Student: The target is a bacterial ABM domain-containing protein: MSGQQVTVTARLKVKQGLEDRLREEFEPVIALTRSEDGCINYDLHQSIEDPSLFLLHENWASQAILDLHLQQPYIRALGAKAEEFLVEPPEVKLWQQIVNN

The starting binder is a nanobody, numbered sequentially along its chain: EVQLVESGGGLVQAGGSLRLSCAASGRLSFFGAVGWFRQAPGKERTFVARIRVKSGNTYYADSVKGRFTISRDNAKNTVYLQMNSLKPEDTAIYYCAAQWMSGDYPLFSYWGQGTQVTVSS

The predicted pose of the binder on its target:
Amino acid sequence: MSGQQVTVTARLKVKQGLEDRLREEFEPVIALTRSEDGCINYDLHQSIEDPSLFLLHENWASQAILDLHLQQPYIRALGAKAEEFLVEPPEVKLWQQIVNN
Amino acid sequence: EVQLVESGGGLVQAGGSLRLSCAASGRLSFFGAVGWFRQAPGKERTFVARIRVKSGNTYYADSVKGRFTISRDNAKNTVYLQMNSLKPEDTAIYYCAAQWMSGDYPLFSYWGQGTQVTVSS
């Protein structure tokens, strides 16, 4: 396999009362993203303690594939609307899994 | 739609200065980072400088360190590139770009249409 798998976490803080808006905006994005070649998982989570806090946990077959995902029209469209329902830009971090065999 | 509009390009003699501006249609503070890239004729687009909007931290390509300064004015929704000690090899179309995400990811999702900078010897 060329390229090393990359894990992504994205932390999203939604404006008070717009939690359902975030879920609605992400519903089609999740479906489209999971159909992309090299998307291993794309899972949205809501914080148990703070309903306005969400986490995307993702794995991609390579950095290059993640780059293609982030340039998709539906990701760019989501970014253009994000200020309407998020209090701040999503915080994105990249990780490499430590394999323990 | 996110719109980024560059201005301030032009013709300048070597050793001169120009200041580029990038005006954003949304709040500048809602981007994770804003940066400048350039593309010379027949070449790939290359990184010039970026500023992380929240922290103010700046990063520069080696070829421009000490000569170019990126800055921002949140009240005007504008990012600037001050280009000093210009050289003919700085001749390029300069593009403004923005990341709507914060954190470690380097890729820019939104791009302006570019402004030409020509440095004559």

Where do they meet?

Tutor: The site spans the target's helical residues from Gln63 to Glu84, a loop from Leu86 to Pro90, and a strand from Val92 to Leu94. Every structure and outcome here comes from prediction, with nothing measured. Each step mutates the incumbent, the best design so far.

Student: Take F30L in CDR1 with Y105N and Y110L in CDR3. On the target, Phe30 touches Ala82, Glu83, Leu86, Glu88 and Pro89; Tyr105 touches Leu66 and Leu70 and hydrogen-bonds to Asp67; Tyr110 bonds to the backbone of Arg76 and Ala80. Does this step affect binding?

Tutor: Yes, predicted binding weakens greatly, with no reliable placement. Losing three rings probably strips away much buried surface, though none can be blamed individually.

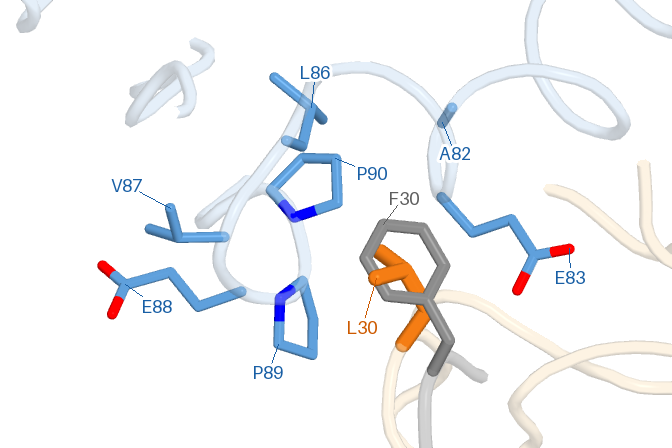
F30L near the target's Ala82, Leu86 and Pro89, with the old side chain gray, the new orange and target residues blue. The close-ups each come from a single predicted structure, whose polar contacts are dashed; a bond that most other predictions lack is treated as absent in the text.

Student: F30K removes that same ring, while D104W replaces a CDR3 residue whose backbone pairs with the target's Val92. Is this a stronger binder?

Tutor: No, it is predicted to be much weaker, and its position is uncertain. Either burying a charge or crowding the strand could be responsible.

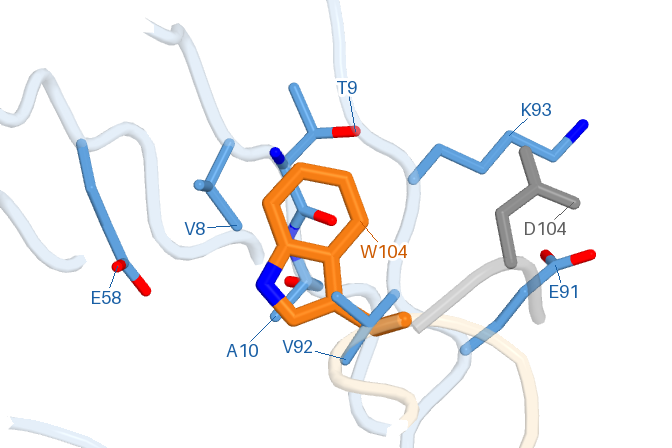
D104W laid onto the incumbent's pose, near the target's Glu91, Val92 and Lys93.

Student: For D104Y alone, at that backbone pairing, which way does binding move?

Tutor: Downward, in the prediction, without a dependable pose. A ring may fit poorly there, or aspartate may help shape the loop.

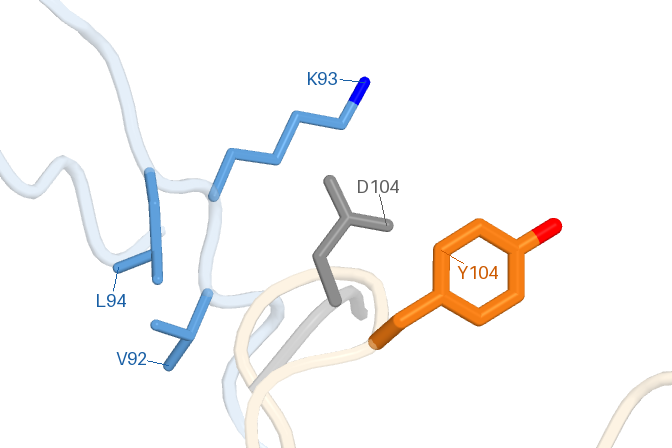
D104Y laid onto the incumbent's pose, beside the target's Val92, Lys93 and Leu94.

Student: Lys54 in CDR2 grazes the target's Glu88. Does K54R do anything?

Tutor: Not really, it is predicted to be neutral, so the incumbent stays. Arginine forms a salt bridge with Glu88, but exposed ion pairs often gain little over contact with water.

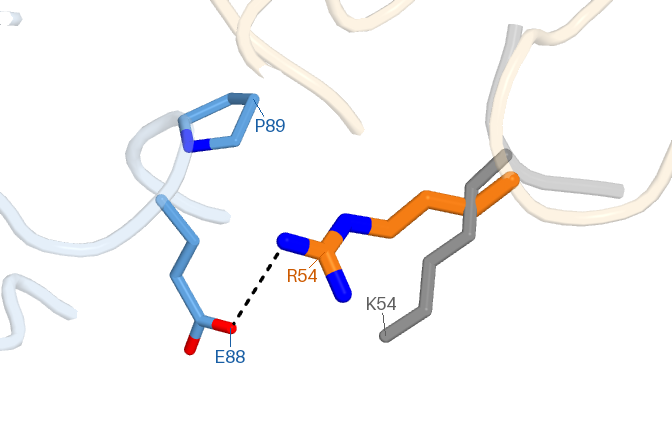
K54R near the target's Glu88 and Pro89.

Student: Gly103 in CDR3 brushes the target's Val92. Does G103E bind more strongly?

Tutor: No, modelled binding is weaker and the placement unreliable. The loop may need glycine's small size or backbone freedom.

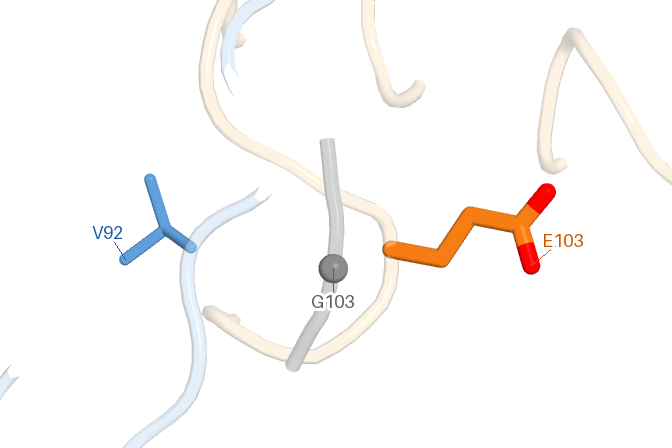
G103E beside the target's Val92.

Student: In CDR3, Trp100 rests on the target's Leu78, Gly79, Ala82 and Pro90, while Phe108 has no lasting contact. Which direction for W100F with F108L?

Tutor: Upward: predicted binding improves, making this the incumbent. The pose shifts, with Phe100 on the target's Gly79 and Pro90 and Leu108 on Leu70 and Ile75. The binder's Arg27, Ser102 and Tyr105 gain hydrogen bonds, though Met101 loses its packing and Ser102 its backbone pairing with Pro90. Smaller side chains may let the loop settle better, but this step cannot divide the credit.

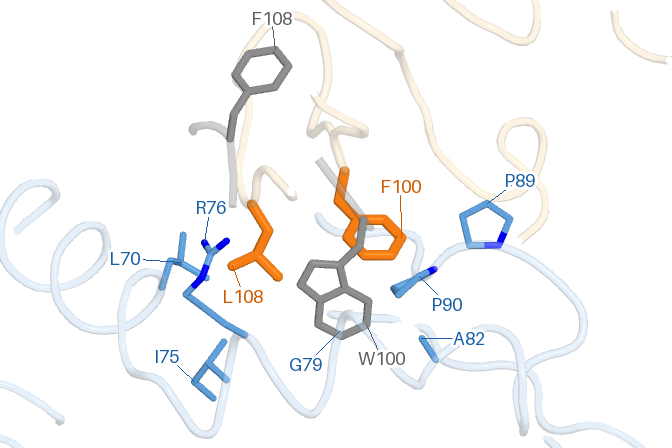
W100F and F108L among the target's Leu70, Ile75, Gly79 and Pro90.

Student: Arg27 in CDR1 meets the target's Glu83 through packing, a salt bridge and a backbone hydrogen bond. Does R27G change anything?

Tutor: Yes, it weakens predicted binding. Only the backbone bond survives, suggesting that the side chain matters.

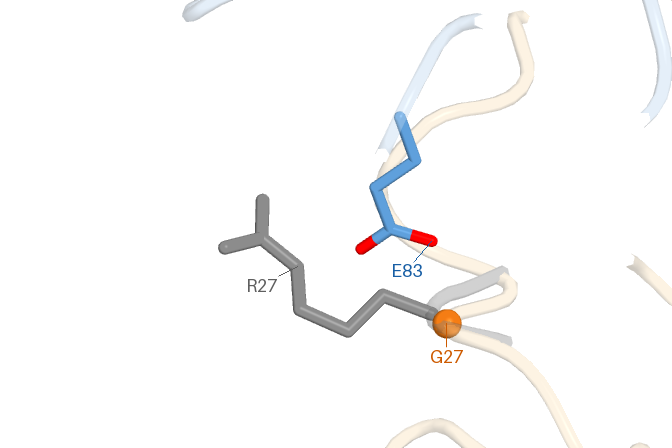
R27G beside the target's Glu83.

Student: Gly32 in CDR1 makes no consistent contact. Is G32D stronger?

Tutor: Yes, it is predicted to be stronger and becomes the incumbent. Asp32 only skims the target's Pro89, which explains little; perhaps it steadies CDR1.

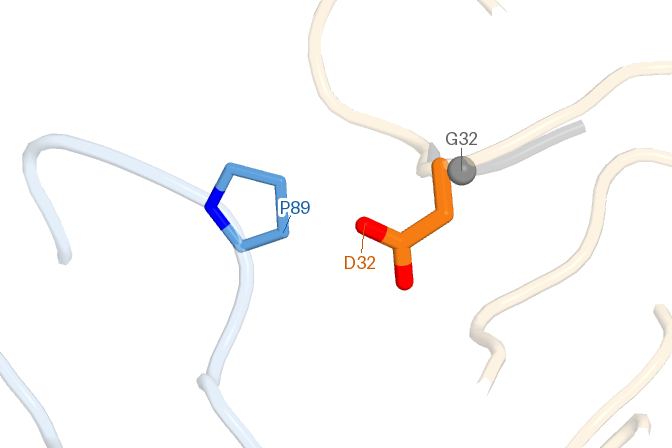
G32D near the target's Pro89.

Student: Neighbouring Ala33 also lacks steady contact. Which way does A33G go?

Tutor: Neither way in the model, and it is not kept. Gly33 also stays clear, while contact with the target's Ala80 passes from the binder's Glu1 to Val2.

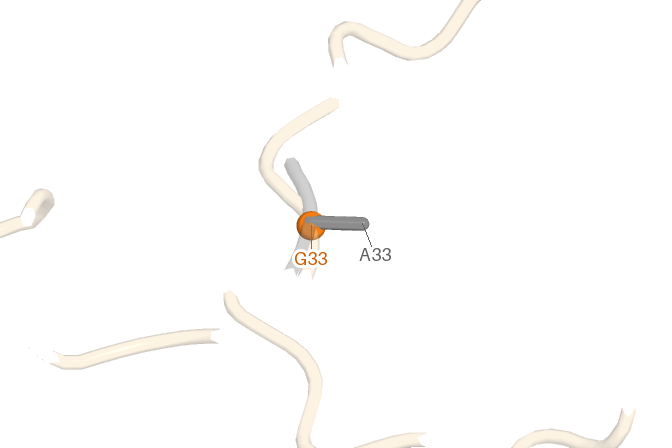
A33G, with no target residue close enough to draw.

Student: R52I and V53F in CDR2 come with P106I in CDR3. None of the old residues regularly touches the target. Any effect?

Tutor: Yes, predicted binding strengthens, and all three join the incumbent. The new residues make no steady contact either. However, the binder's Ser102 gains packing against the target's Val92, Tyr105 against Leu70, and Leu108 against Arg76, while Leu107 and Leu108 leave Leu70. I infer an indirect change in loop shape, without knowing which mutation causes it.

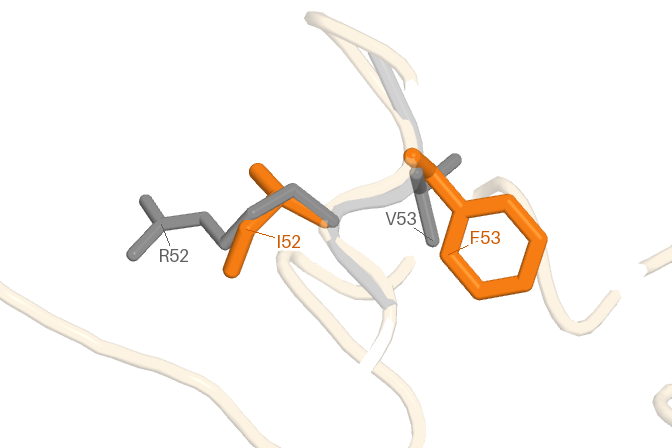
R52I and V53F, with no target residue close enough to draw.

Student: Asn57 in CDR2 is off the interface, while Ser102 in CDR3 touches the target's Val92 and hydrogen-bonds to its backbone. Is N57S with S102A stronger?

Tutor: No, it is expected to bind about as well, and is not kept. Ser57 stays clear, and Ala102 retains the packing without the bond, so the hydroxyl seems dispensable.

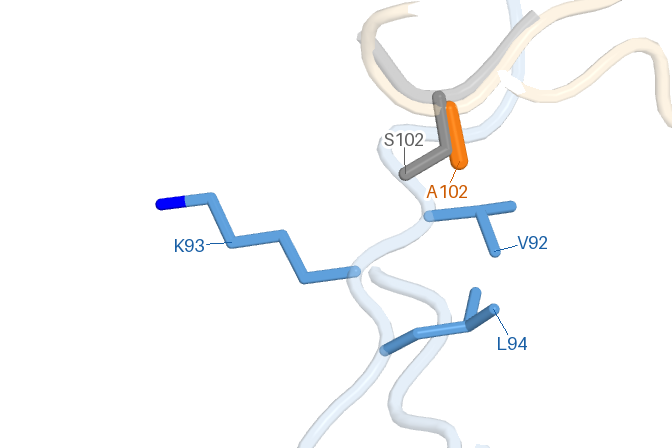
S102A beside the target's Val92, Lys93 and Leu94.

Student: And the direction for A33G, N57S and S102A together, where only Ser102 contacts the target?

Tutor: No predicted change, so the incumbent stands. Ala102 again touches the target's Val92 and the other two stay clear. Combining them reveals no hidden benefit.

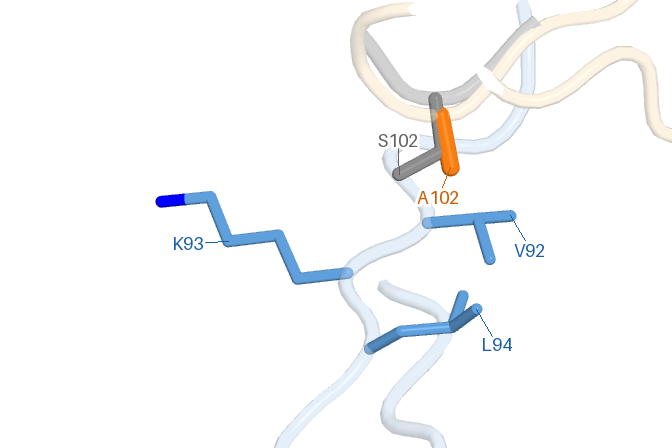
S102A near the target's strand from Val92 to Leu94.

Student: Phe30 still covers the target's Ala82 to Pro89 patch, and Tyr110 lies on Gly79 and Ala80, with its hydrogen bonds intact. Do F30L and Y110W alter binding?

Tutor: Yes, predicted binding falls sharply. The nanobody sits differently: Trp110 takes over Phe30's patch, and Leu30 moves to the target's Glu88, Pro89 and Glu91. That patch seems to attract a ring, but the rearrangement apparently costs more than it returns.

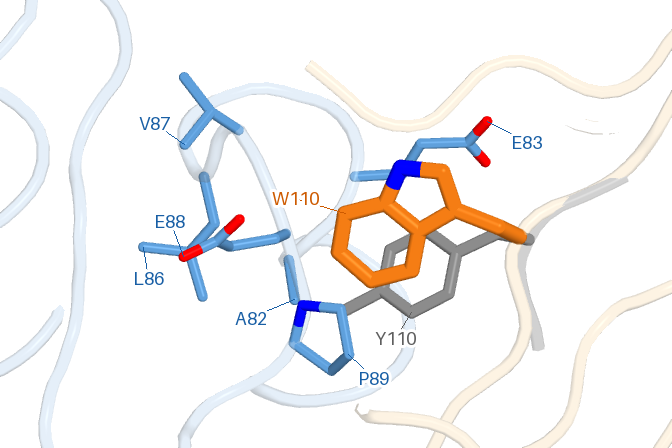
Y110W with the old binder laid onto the new pose, near the target's Ala82, Leu86 and Pro89.

Student: Phe100 now contacts the target's Gly79, Pro89 and Pro90. Is the reversal F100W stronger?

Tutor: No, it is computed to be weaker. Tryptophan trades Pro89 for Ala82, while the binder's Ser102 loses packing on Val92 and Leu108 on Arg76. This isolates a preference for phenylalanine, perhaps because the larger ring displaces the loop.

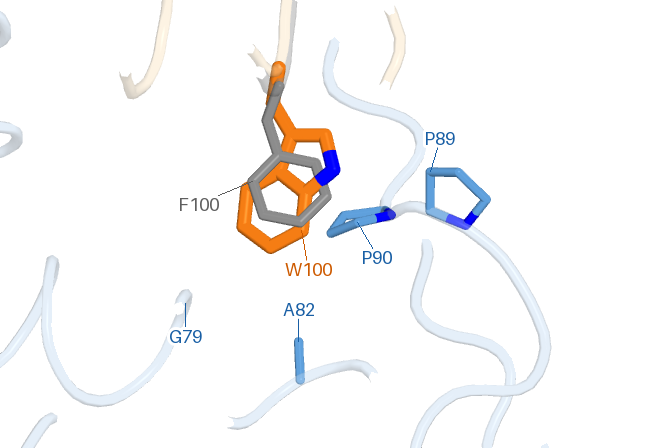
F100W among the target's Gly79, Ala82, Pro89 and Pro90.

Student: Leu108 nestles against the target's Ile75 and Arg76. Which way for L108Y?

Tutor: Steeply downward in the prediction. Tyrosine loses both and touches Leu70 instead. Since the original phenylalanine made no lasting contact either, this spot seems better suited to an aliphatic side chain.

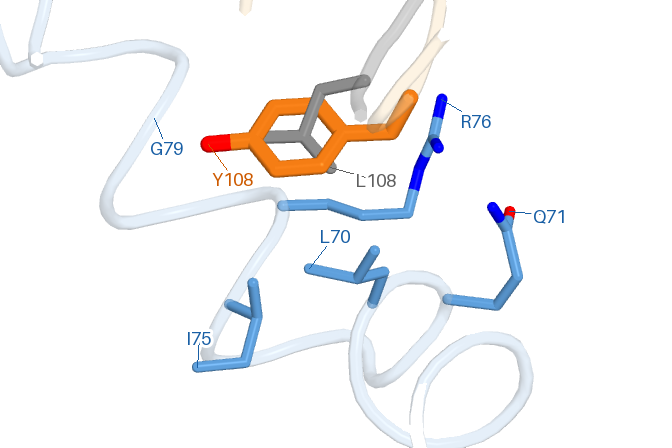
L108Y near the target's Leu70, Ile75 and Arg76.

Student: F100Q and Y110L replace both rings that touch the target's Gly79. Does binding change?

Tutor: Yes, it is predicted to weaken greatly, with no trustworthy pose. Glycine leaves a flat patch of helix that rings can cover, which may explain the loss, though the two mutations are not separated.

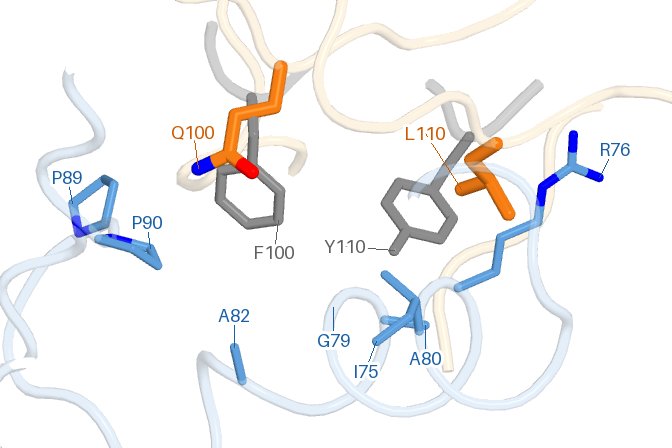
F100Q and Y110L around the target's Gly79, Ala80 and Pro90.

Student: Consider S29F in CDR1 with A33G and S102A. Only Ser102 has steady contact, with the target's Val92. Stronger?

Tutor: No, predicted binding is about the same, and the incumbent remains. Ala102 keeps its packing, while Gly33 and Phe29 stay off the target, so the added ring presumably has nothing to cover.

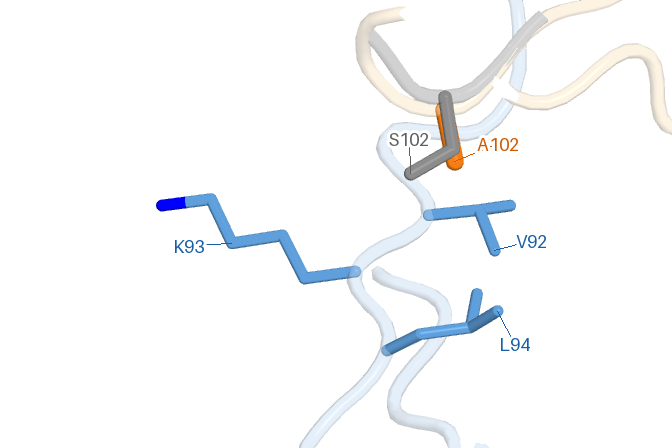
S102A next to the target's Val92, Lys93 and Leu94.

Student: Phe30 and Tyr110 hold their usual patches, and Leu107 in CDR3 touches the target's Val92. Which direction for F30Y, L107Q and Y110W?

Tutor: Far downward in the model, with no convincing placement. Added polarity at two nonpolar contacts, or tryptophan's different shape, could be responsible. Simply keeping rings is apparently not enough.

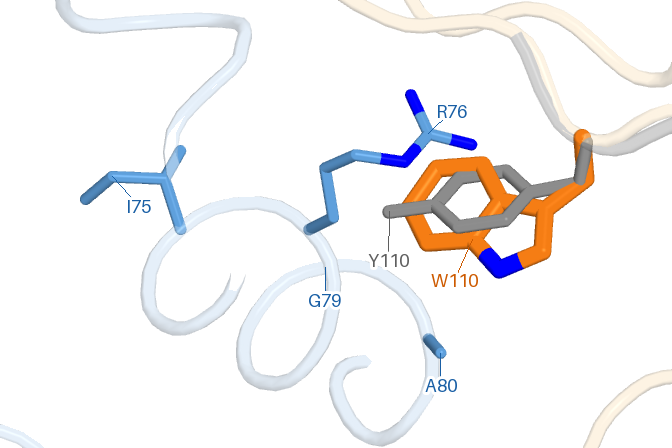
Y110W laid onto the incumbent's pose, near the target's Arg76, Gly79 and Ala80.

Student: Which design is best overall?

Tutor: The one carrying G32D, R52I, V53F, W100F, P106I and F108L. It has a confidently modelled interface and is predicted to bind far better than the start.

Its sequence is: EVQLVESGGGLVQAGGSLRLSCAASGRLSFFDAVGWFRQAPGKERTFVARIIFKSGNTYYADSVKGRFTISRDNAKNTVYLQMNSLKPEDTAIYYCAAQFMSGDYILLSYWGQGTQVTVSS

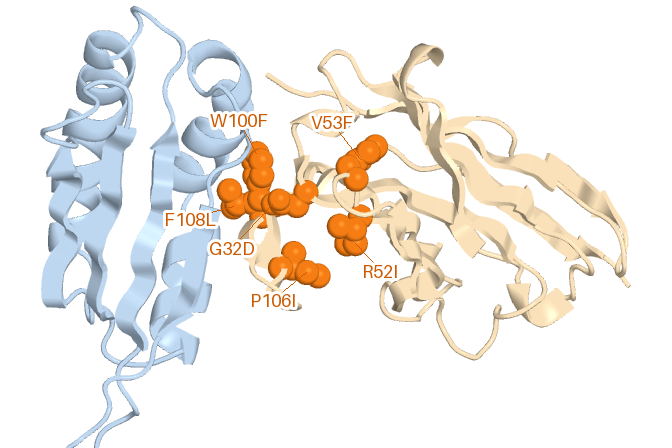
The final complex, with the target pale blue, the binder pale orange and side chains that differ from the start as orange spheres.

Student: What does this target want from a binder?

Tutor: The predictions favor well-fitted nonpolar side chains with a few polar anchors. Phe100 covers the target's Gly79, Pro89 and Pro90, Leu108 fits against Ile75 and Arg76, and Arg27 pairs with Glu83. Single mutations support each of these.

They also favor keeping Phe30 on the target's Ala82 to Pro89 patch, Tyr110 along the helix at Gly79, Tyr105 on Leu66, Leu70 and Leu94 with bonds to Gln63 and Asp67, and Leu107 on Val92, although these change only in combinations. Serine or alanine serves at binder position 102. Asp32 and the trio Ile52, Phe53 and Ile106 appear to help indirectly.

They disfavor tryptophan at 100, glutamate at 103, rings at 104, tyrosine at 108 and glycine at 27.